The target was the PriCT-2 domain-containing protein from Alistipes ihumii.

Target sequence: MMYTDEISNEIRDASFLPKKKITEHKTMNPEYCFSLVETLVDELRKRKANIAENRSDRYAIGCSLASELKERGRAFFHTVSSLSAKYDARKCNRQYDRCLIHCDRYTLDTFFRYCKEAWLRW

Starting minibinder sequence: NSEEEEEEELFERILARFFSGEPVDERELFLLALNYFAENAKSIDELKEFFKGYSKEQREKLTKLFKKFADKVSIRDAVLAHLILLALKEV

Predicted starting complex, target first:
Amino acid sequence: MMYTDEISNEIRDASFLPKKKITEHKTMNPEYCFSLVETLVDELRKRKANIAENRSDRYAIGCSLASELKERGRAFFHTVSSLSAKYDARKCNRQYDRCLIHCDRYTLDTFFRYCKEAWLRW
Amino acid sequence: NSEEEEEEELFERILARFFSGEPVDERELFLLALNYFAENAKSIDELKEFFKGYSKEQREKLTKLFKKFADKVSIRDAVLAHLILLALKEV
Repeated sequence: MMYTDEISNEIRDASFLPKKKITEHKTMNPEYCFSLVETLVDELRKRKANIAENRSDRYAIGCSLASELKERGRAFFHTVSSLSAKYDARKCNRQYDRCLIHCDRYTLDTFFRYCKEAWLRW
Repeated sequence: NSEEEEEEELFERILARFFSGEPVDERELFLLALNYFAENAKSIDELKEFFKGYSKEQREKLTKLFKKFADKVSIRDAVLAHLILLALKEV
């Protein structure tokens, strides 16, 4: 294996930038992502942080959860949606059913972004 | 598993150097710390329990480290980094 630190000192244009050893983060693991969502949803519930008040945010969050968690995300979507006074369990189920069908352009990144923004206000 | 244990030992050694004021690769330490807390804490309350074991000075150093890198990573890592910052703030 080459001495990467010695190579990184050379000046090059962008196409030849030195490569460095990078430790990959385990949060890309699918089972860890499920555990992370579970932790985030529990914290939202404990703090009564309603990130899904308006319809467009709730739909984006639902699609985000459905995209990677499928049916496992349904309970999380109910918990997040239940923080609104407008919450109705039947409507929530129908909305999640629609999210399961129409989530092909989403990832969990959308849900994580909503959570990060909420935490910045705490 | 032995790979997780080896990563934790590396984290602990680099963290000890960081706390003692020795130079370390701060980005590497940040990523190791993120992995460590992700694997070993399942809630903000568990994170707080870990941080109660550190001195105020150690927690301040961790806060500065995490603030430096929290928004220079993917959103999945960033959301966890900000949860850790919240726990550090609320200890």

Nothing here rests on binding measurements; every structure and every effect is a prediction.

When Ile44Met, Ile75Leu and Leu80His were introduced, the complex was predicted to be tighter. In binder helix 5, Leu80 had only grazed the target, whereas His80 lay against target Met28, Tyr32 and Leu36 and hydrogen-bonded to Tyr32. A ring that can both pack and hydrogen-bond plausibly suited this partly polar patch. The binder shifted, and position 44 in its helix 3 moved from target Glu43 to Tyr32, Ser35 and Leu36, while its loop residue Leu75 kept the isoleucine's partners. Salt bridges to target Lys46 and Lys116 were lost. All three mutations were carried forward as the reference, the design on which further mutants were built and judged.

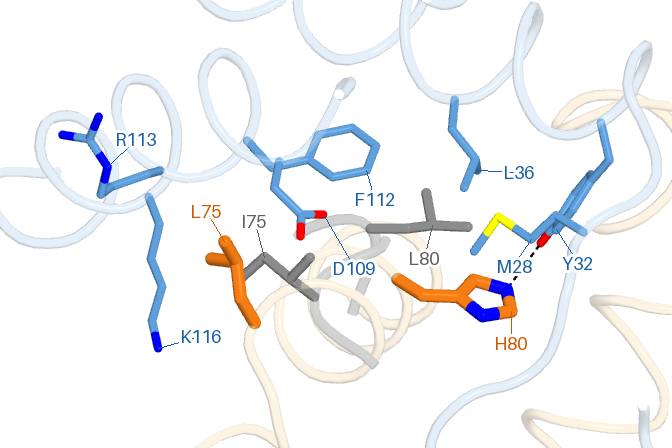
Ile75Leu and Leu80His, with old side chains in gray, new ones in orange, and target residues including Tyr32, Leu36 and Phe112 in blue. Only one of the repeated predictions is pictured each time, with dashes for its possible hydrogen bonds; some don't hold up in repeat predictions, and the text doesn't count them.

For the Leu32Met, Phe37Trp and Glu39Asp mutant, the predicted verdict was a badly impaired binder. All three sat in binder helix 2. Asp39 preserved the salt bridge to target Lys26 but not the packing of the longer glutamate, Met32 lost the leucine's contact with target Ile22, and Trp37 found no lasting partner. A looser hold on this target loop may have contributed, and the reference was kept.

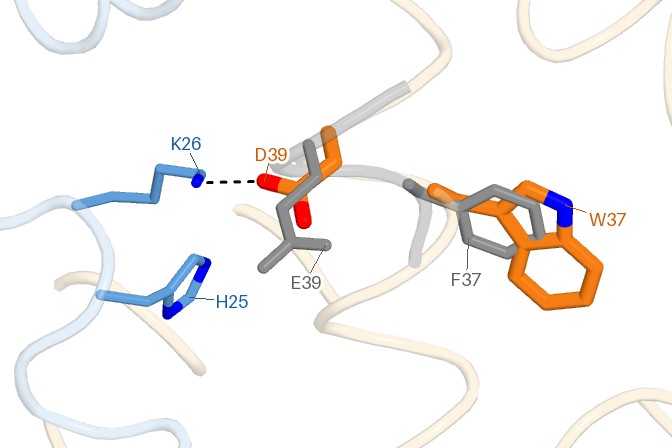
Glu39Asp and Phe37Trp near target His25 and Lys26, with the old binder laid onto the new pose.

Introduced into the reference, Ala38Leu, Met44Thr and Val73Lys were a large setback for predicted binding. The mutant could not be placed reliably on the target, so its contacts were unknown. In the reference, binder Ala38 had sat against target Met28, close enough for a backbone hydrogen bond to Asn29. Leucine may have crowded that approach, and threonine may have lacked the reach of binder Met44.

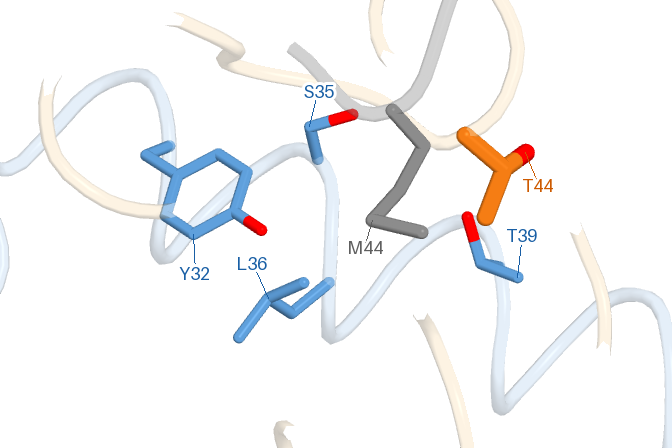
Met44Thr laid onto the earlier design's pose, beside target Tyr32, Ser35, Leu36 and Thr39.

With Arg27His, His82Phe and Leu83Phe, predicted binding suffered severely. In binder helix 5, Phe82 reached target Leu40 and Trp122 as well as Trp119, while Phe83 lost the leucine's contact with target Leu40. Binder His27 gave up the salt bridge to target Glu24, and helix 2 shed contacts with target Ile22, Lys26 and Met28. The added aromatic packing apparently did not compensate for the rearrangement.

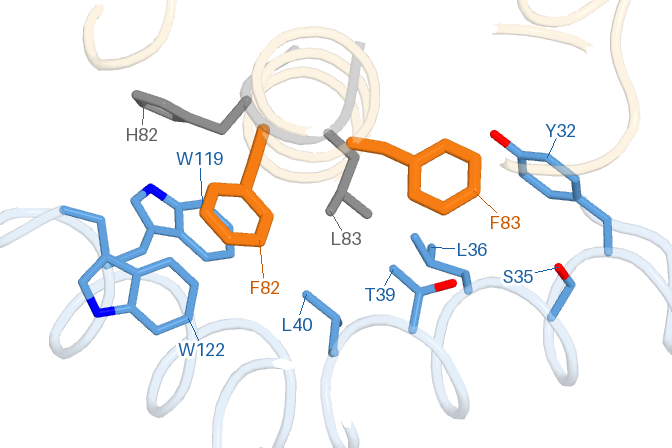
Leu83Phe and His82Phe among target Leu36, Thr39, Leu40, Trp119 and Trp122.

Against the target, the Glu39Arg, Ser43Asn and His82Gln mutant was predicted to perform worse than the reference. Reversing the charge at binder position 39 removed its salt bridge and packing with target Lys26. Binder Asn43 stayed marginal, and Gln82 still met target Trp119. The lost charge pair was the most visible difference, but the binder also shifted, and no single mutation could be blamed.

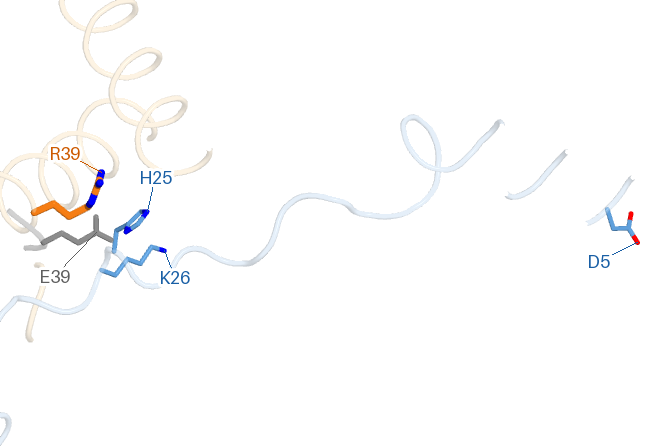
Glu39Arg with target Asp5, His25 and Lys26.

When Glu39Phe, Ala41Gln and Val79Ala were introduced, the modelled complex was much weaker. The binder adopted a different pose, with Phe39 against target Lys21 and loop residue Gln41 hydrogen-bonded to target Asn29. Binder Val79 had spanned target Leu40 and Phe112, but alanine reached only Phe112. Trimming that side chain may have left a hydrophobic patch underfilled.

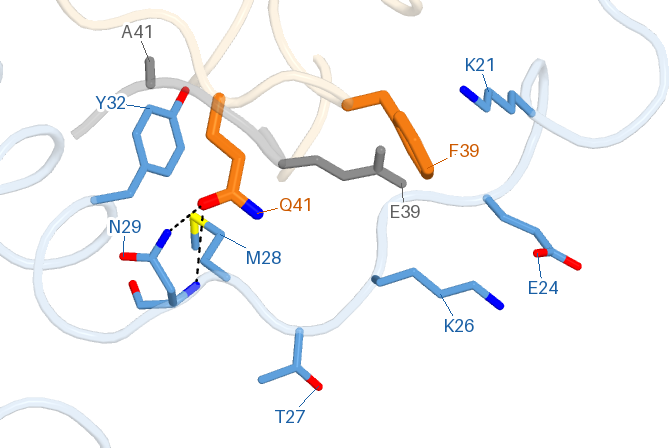
Ala41Gln and Glu39Phe with target residues including Lys21, Lys26, Asn29 and Tyr32.

The computed verdict on Lys42Tyr, Met44Gln and His82Val was a greatly impaired binder. It docked differently, and its Gln44 met target Glu43 in place of the Tyr32, Ser35 and Leu36 surface that methionine had covered. Binder Tyr42 made no lasting contact, although Val82 touched target Lys116, Trp119 and Leu120. A polar amide at binder position 44 was possibly a poor substitute for a flexible hydrophobic chain.

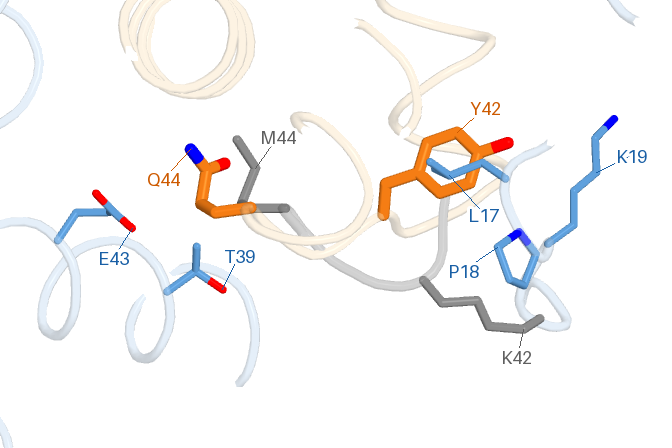
Met44Gln and Lys42Tyr with target residues including Thr39 and Glu43, the old binder laid onto the new pose.

Introduced together, Arg27Glu, Leu31Val and Ala41His were a neutral change for predicted binding. Binder Glu27 lost the salt bridge to target Glu24, His41 let go of target Asn29 and Tyr32, and position 31 moved from target Ile22 to Thr23. New contacts, including a backbone hydrogen bond between binder Lys42 and target Thr39, may have offset these losses. The mutations were not retained.

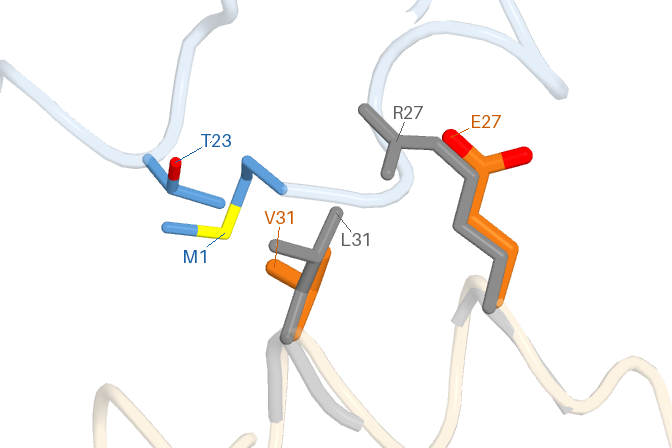
Leu31Val and Arg27Glu with target Met1 and Thr23, the old binder laid onto the new pose.

In the case of Glu3Met, Ala38Ile and Glu90Lys, predicted binding suffered heavily. Binder Ile38 rested on target Tyr32, without the alanine's contact with Met28 or its backbone hydrogen bonding to Asn29, which suggested that a branched side chain fitted poorly. Binder Lys90 turned a like-charge encounter with target Glu43 into a salt bridge, but came close to the positive target Lys46. Binder position 3 stayed out of the interface.

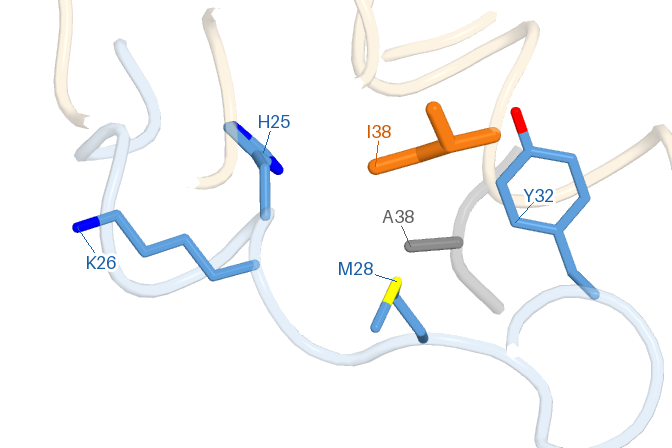
Ala38Ile with target His25, Lys26, Met28 and Tyr32.

The Leu10Tyr, Ser74Thr and Leu75Gln mutant was predicted to perform far worse than the reference. The pose held, which pointed to local damage in the binder loop. Thr74 lost the serine's hydrogen bond to target His25. Leu75 had lain against target Asp109, Phe112, Arg113 and Lys116, whereas glutamine kept only Arg113, probably because an amide matched the aromatic ring and neighbouring aliphatic stems poorly. Binder Tyr10 remained peripheral.

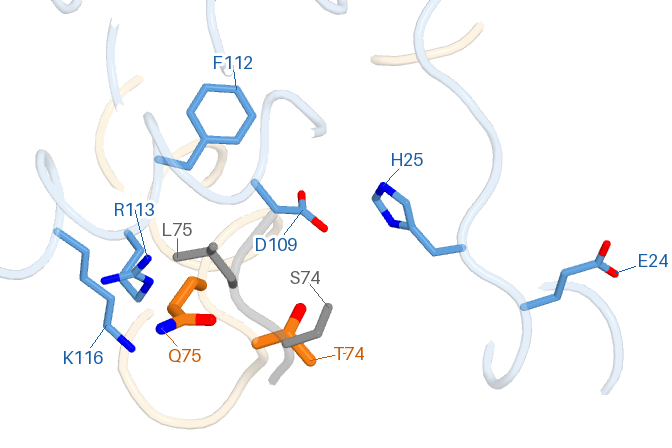
Leu75Gln and Ser74Thr with target His25, Asp109, Phe112, Arg113 and Lys116.

When Ile14Met, Arg17Gln and His80Phe were introduced, the complex was predicted to be weaker. Neither helix 1 position held the target before or after, making binder position 80 the likeliest cause. Phenylalanine could not reproduce the histidine's hydrogen bond to target Tyr32 and only brushed Tyr32 and Leu36. An aromatic ring alone seemed insufficient there.

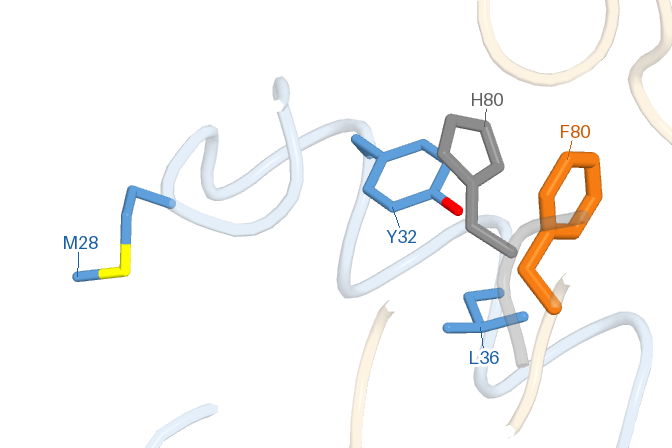
His80Phe with target Met28, Tyr32 and Leu36.

For Arg76Met, Leu83Gln and Leu86Phe, the predicted verdict was a severely impaired binder. No trustworthy arrangement of the complex emerged. In helix 5 of the reference, Arg76 had formed a salt bridge with target Asp109, Leu83 had covered target Leu36, Thr39 and Leu40, and Leu86 had met target Glu43. Placing polar glutamine against that largely hydrophobic middle patch was one plausible cause.

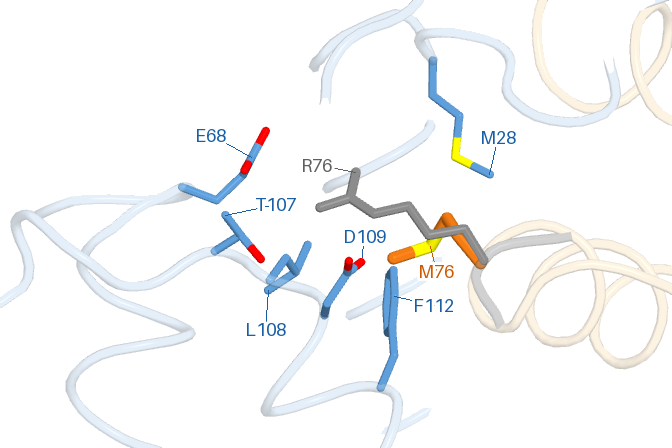
Arg76Met laid onto the earlier design's pose, near target Glu68, Asp109 and Phe112.

Introduced into the reference, Val79Ile, His80Trp and Leu83Trp were a major setback for expected binding. The mutant's position on the target was too uncertain to assign contacts. Each mutation enlarged a helix 5 side chain in a cluster that had already fitted against target Tyr32, Leu36, Leu40 and Phe112, so overcrowding was a reasonable inference.

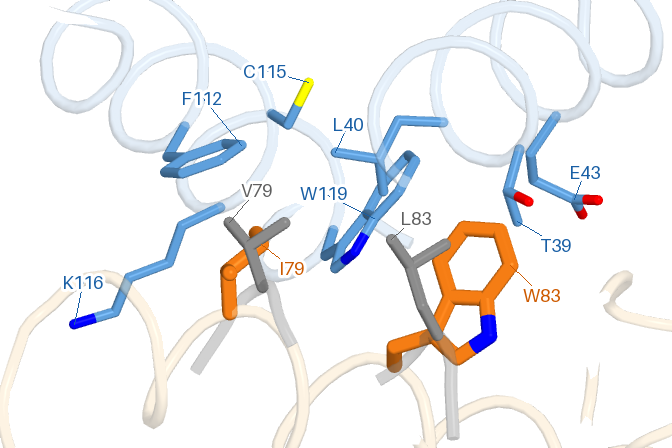
Leu83Trp and Val79Ile with target residues including Thr39, Leu40, Phe112 and Trp119.

With Glu3Gln, Phe37Tyr and Leu86Pro, predicted binding suffered. Binder positions 3 and 37 had little or no contact in either form, whereas Pro86 lost the leucine's packing against target Glu43. Proline lacks the backbone amide hydrogen needed within a helix, so it may also have distorted helix 5.

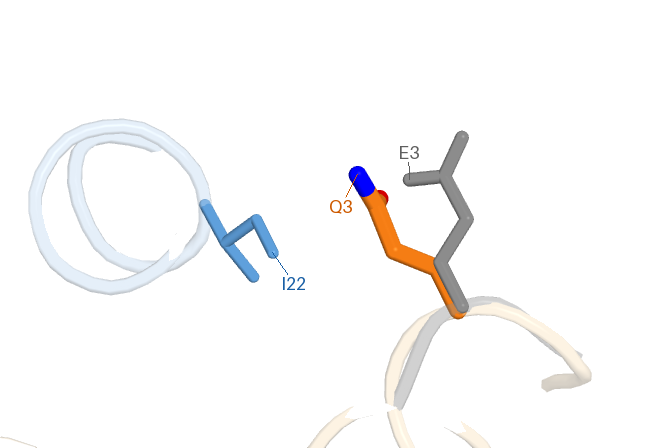
Glu3Gln and target Ile22, with the old binder laid onto the new pose.

Against the target, the Arg27Phe, Ala41Ser and Leu47Gln mutant was predicted to perform on par with the reference. Binder position 27 lost its salt bridge to target Glu24, position 41 left target Asn29 and Tyr32, and position 47 lost a faint touch on Tyr32. Meanwhile, binder Ala38 settled on target Tyr32 and binder Met44 on target Glu43. The lost contacts thus appeared replaceable, but the reference stood.

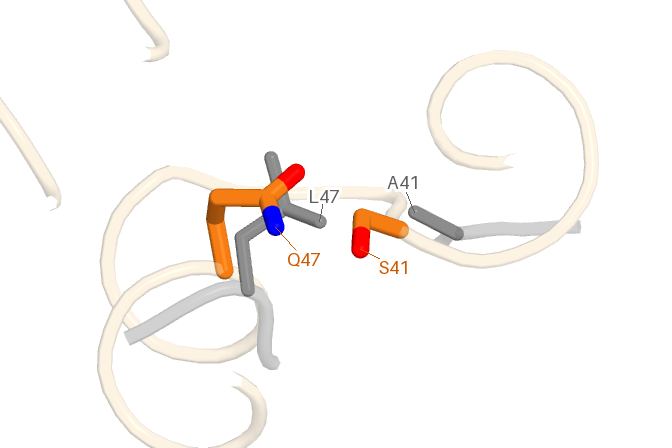
Ala41Ser and Leu47Gln, with the old binder laid onto the new pose and no target residue close enough to draw.

When Glu3Phe, Arg17Leu and Leu83Phe were introduced, the modelled complex was about as tight as before. The helix 1 positions stayed off the target. Binder Phe83 kept target Leu36 and Thr39 and exchanged Leu40 for Tyr32 and Ser35. Phenylalanine could therefore be tolerated here, suggesting that its earlier poor showing owed more to Arg27His, His82Phe or the combination. None of these mutations was kept.

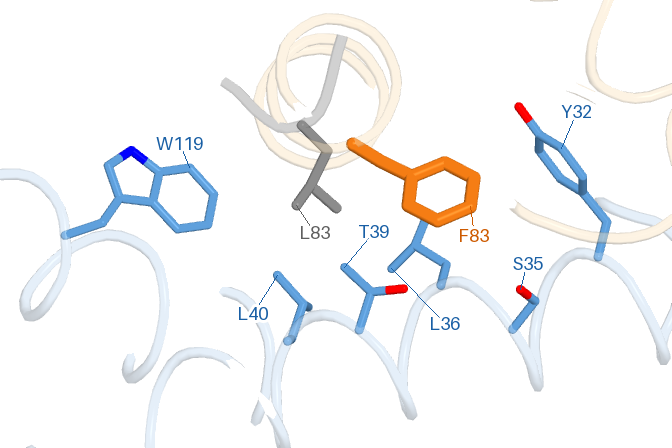
Leu83Phe with target Tyr32, Ser35, Leu36, Thr39, Leu40 and Trp119.

The computed verdict on Leu75Met, Arg76Glu and His80Glu was a far poorer binder. It had no dependable placement, leaving only the old contacts as a guide. Binder Glu76 would have put a negative charge where arginine had paired with target Asp109, and Glu80 another against target Met28, Tyr32 and Leu36. Repulsion and the cost of burying a charge were both plausible.

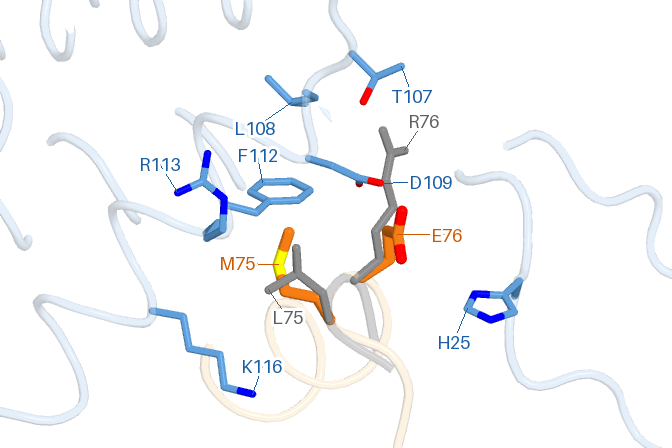
Leu75Met and Arg76Glu laid onto the earlier design's pose, near target Asp109, Phe112, Arg113 and Lys116.

Introduced into the reference, Glu39Arg, Leu47Lys and Arg76Pro were an improvement for predicted binding. Binder position 76 gave up target Asp109 and Phe112, and the proline nestled against target Tyr32 and Cys33. It sat at the start of helix 5, where proline is usually well tolerated. As the binder shifted, its Ala38 met target Tyr32, and its Lys42 and Met44 engaged target Thr39. Binder Arg39 and Lys47 made no lasting contacts, so proline was the most plausible contributor, although it was never tested alone. All three mutations were carried forward.

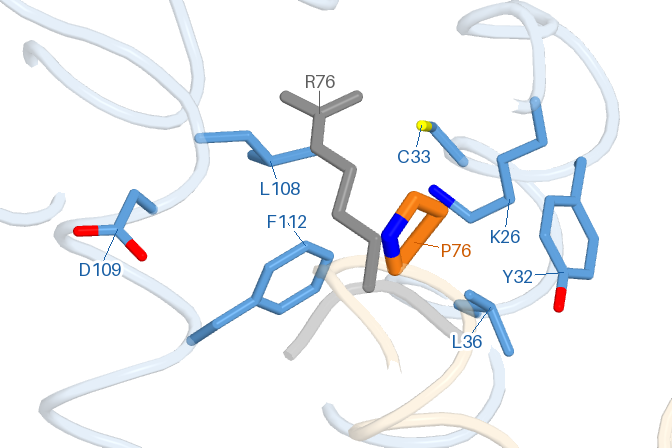
Arg76Pro with target residues including Tyr32, Cys33, Asp109 and Phe112.

That mutant was the best design overall, combining Glu39Arg, Ile44Met, Leu47Lys, Ile75Leu, Arg76Pro and Leu80His. Its interface was modelled with confidence, and it was predicted to bind far better than the starting design.

Final sequence: NSEEEEEEELFERILARFFSGEPVDERELFLLALNYFARNAKSMDEKKEFFKGYSKEQREKLTKLFKKFADKVSLPDAVHAHLILLALKEV

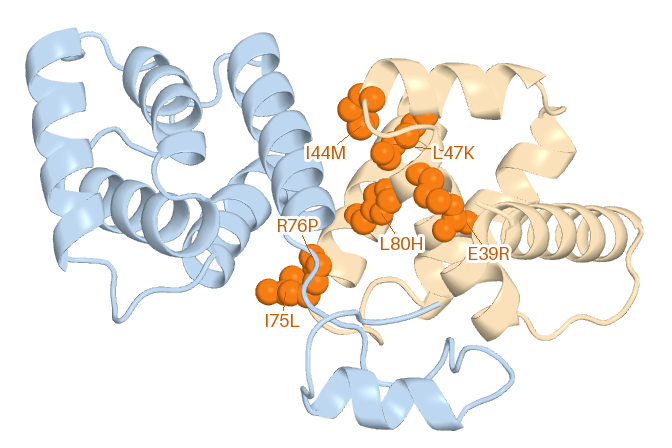
The whole final complex, with the target in pale blue, the binder in pale orange and the side chains that differ from the start as orange spheres.

The predictions favored an interface carried by binder helix 5 and the loop before it, though grouped mutations made each preference an inference. They favored leucine at 75 against target Phe112, proline at 76 against target Tyr32 and Cys33, and histidine at 80 to pack and hydrogen-bond with target Tyr32. Moderately sized hydrophobic residues, binder Val79 and Leu83, suited the surface around target Leu40. Farther along, binder His82 and Leu86 covered target Trp119 and Trp122, and binder Glu90 paired with target Arg47. Outside that helix, a small Ala38 and a flexible Met44 supported the binder, while its salt bridges to target Glu24, Lys26 and Asp109 appeared dispensable.

The predictions disfavored mutants with added bulk at binder position 38, polar replacements at 44, 75 or 83, a smaller or larger residue at 79, tryptophans at 80 and 83, acidic residues at 76 and 80, or the loss of His80 or His82. They favored proline at the start of helix 5, but not within it at position 86.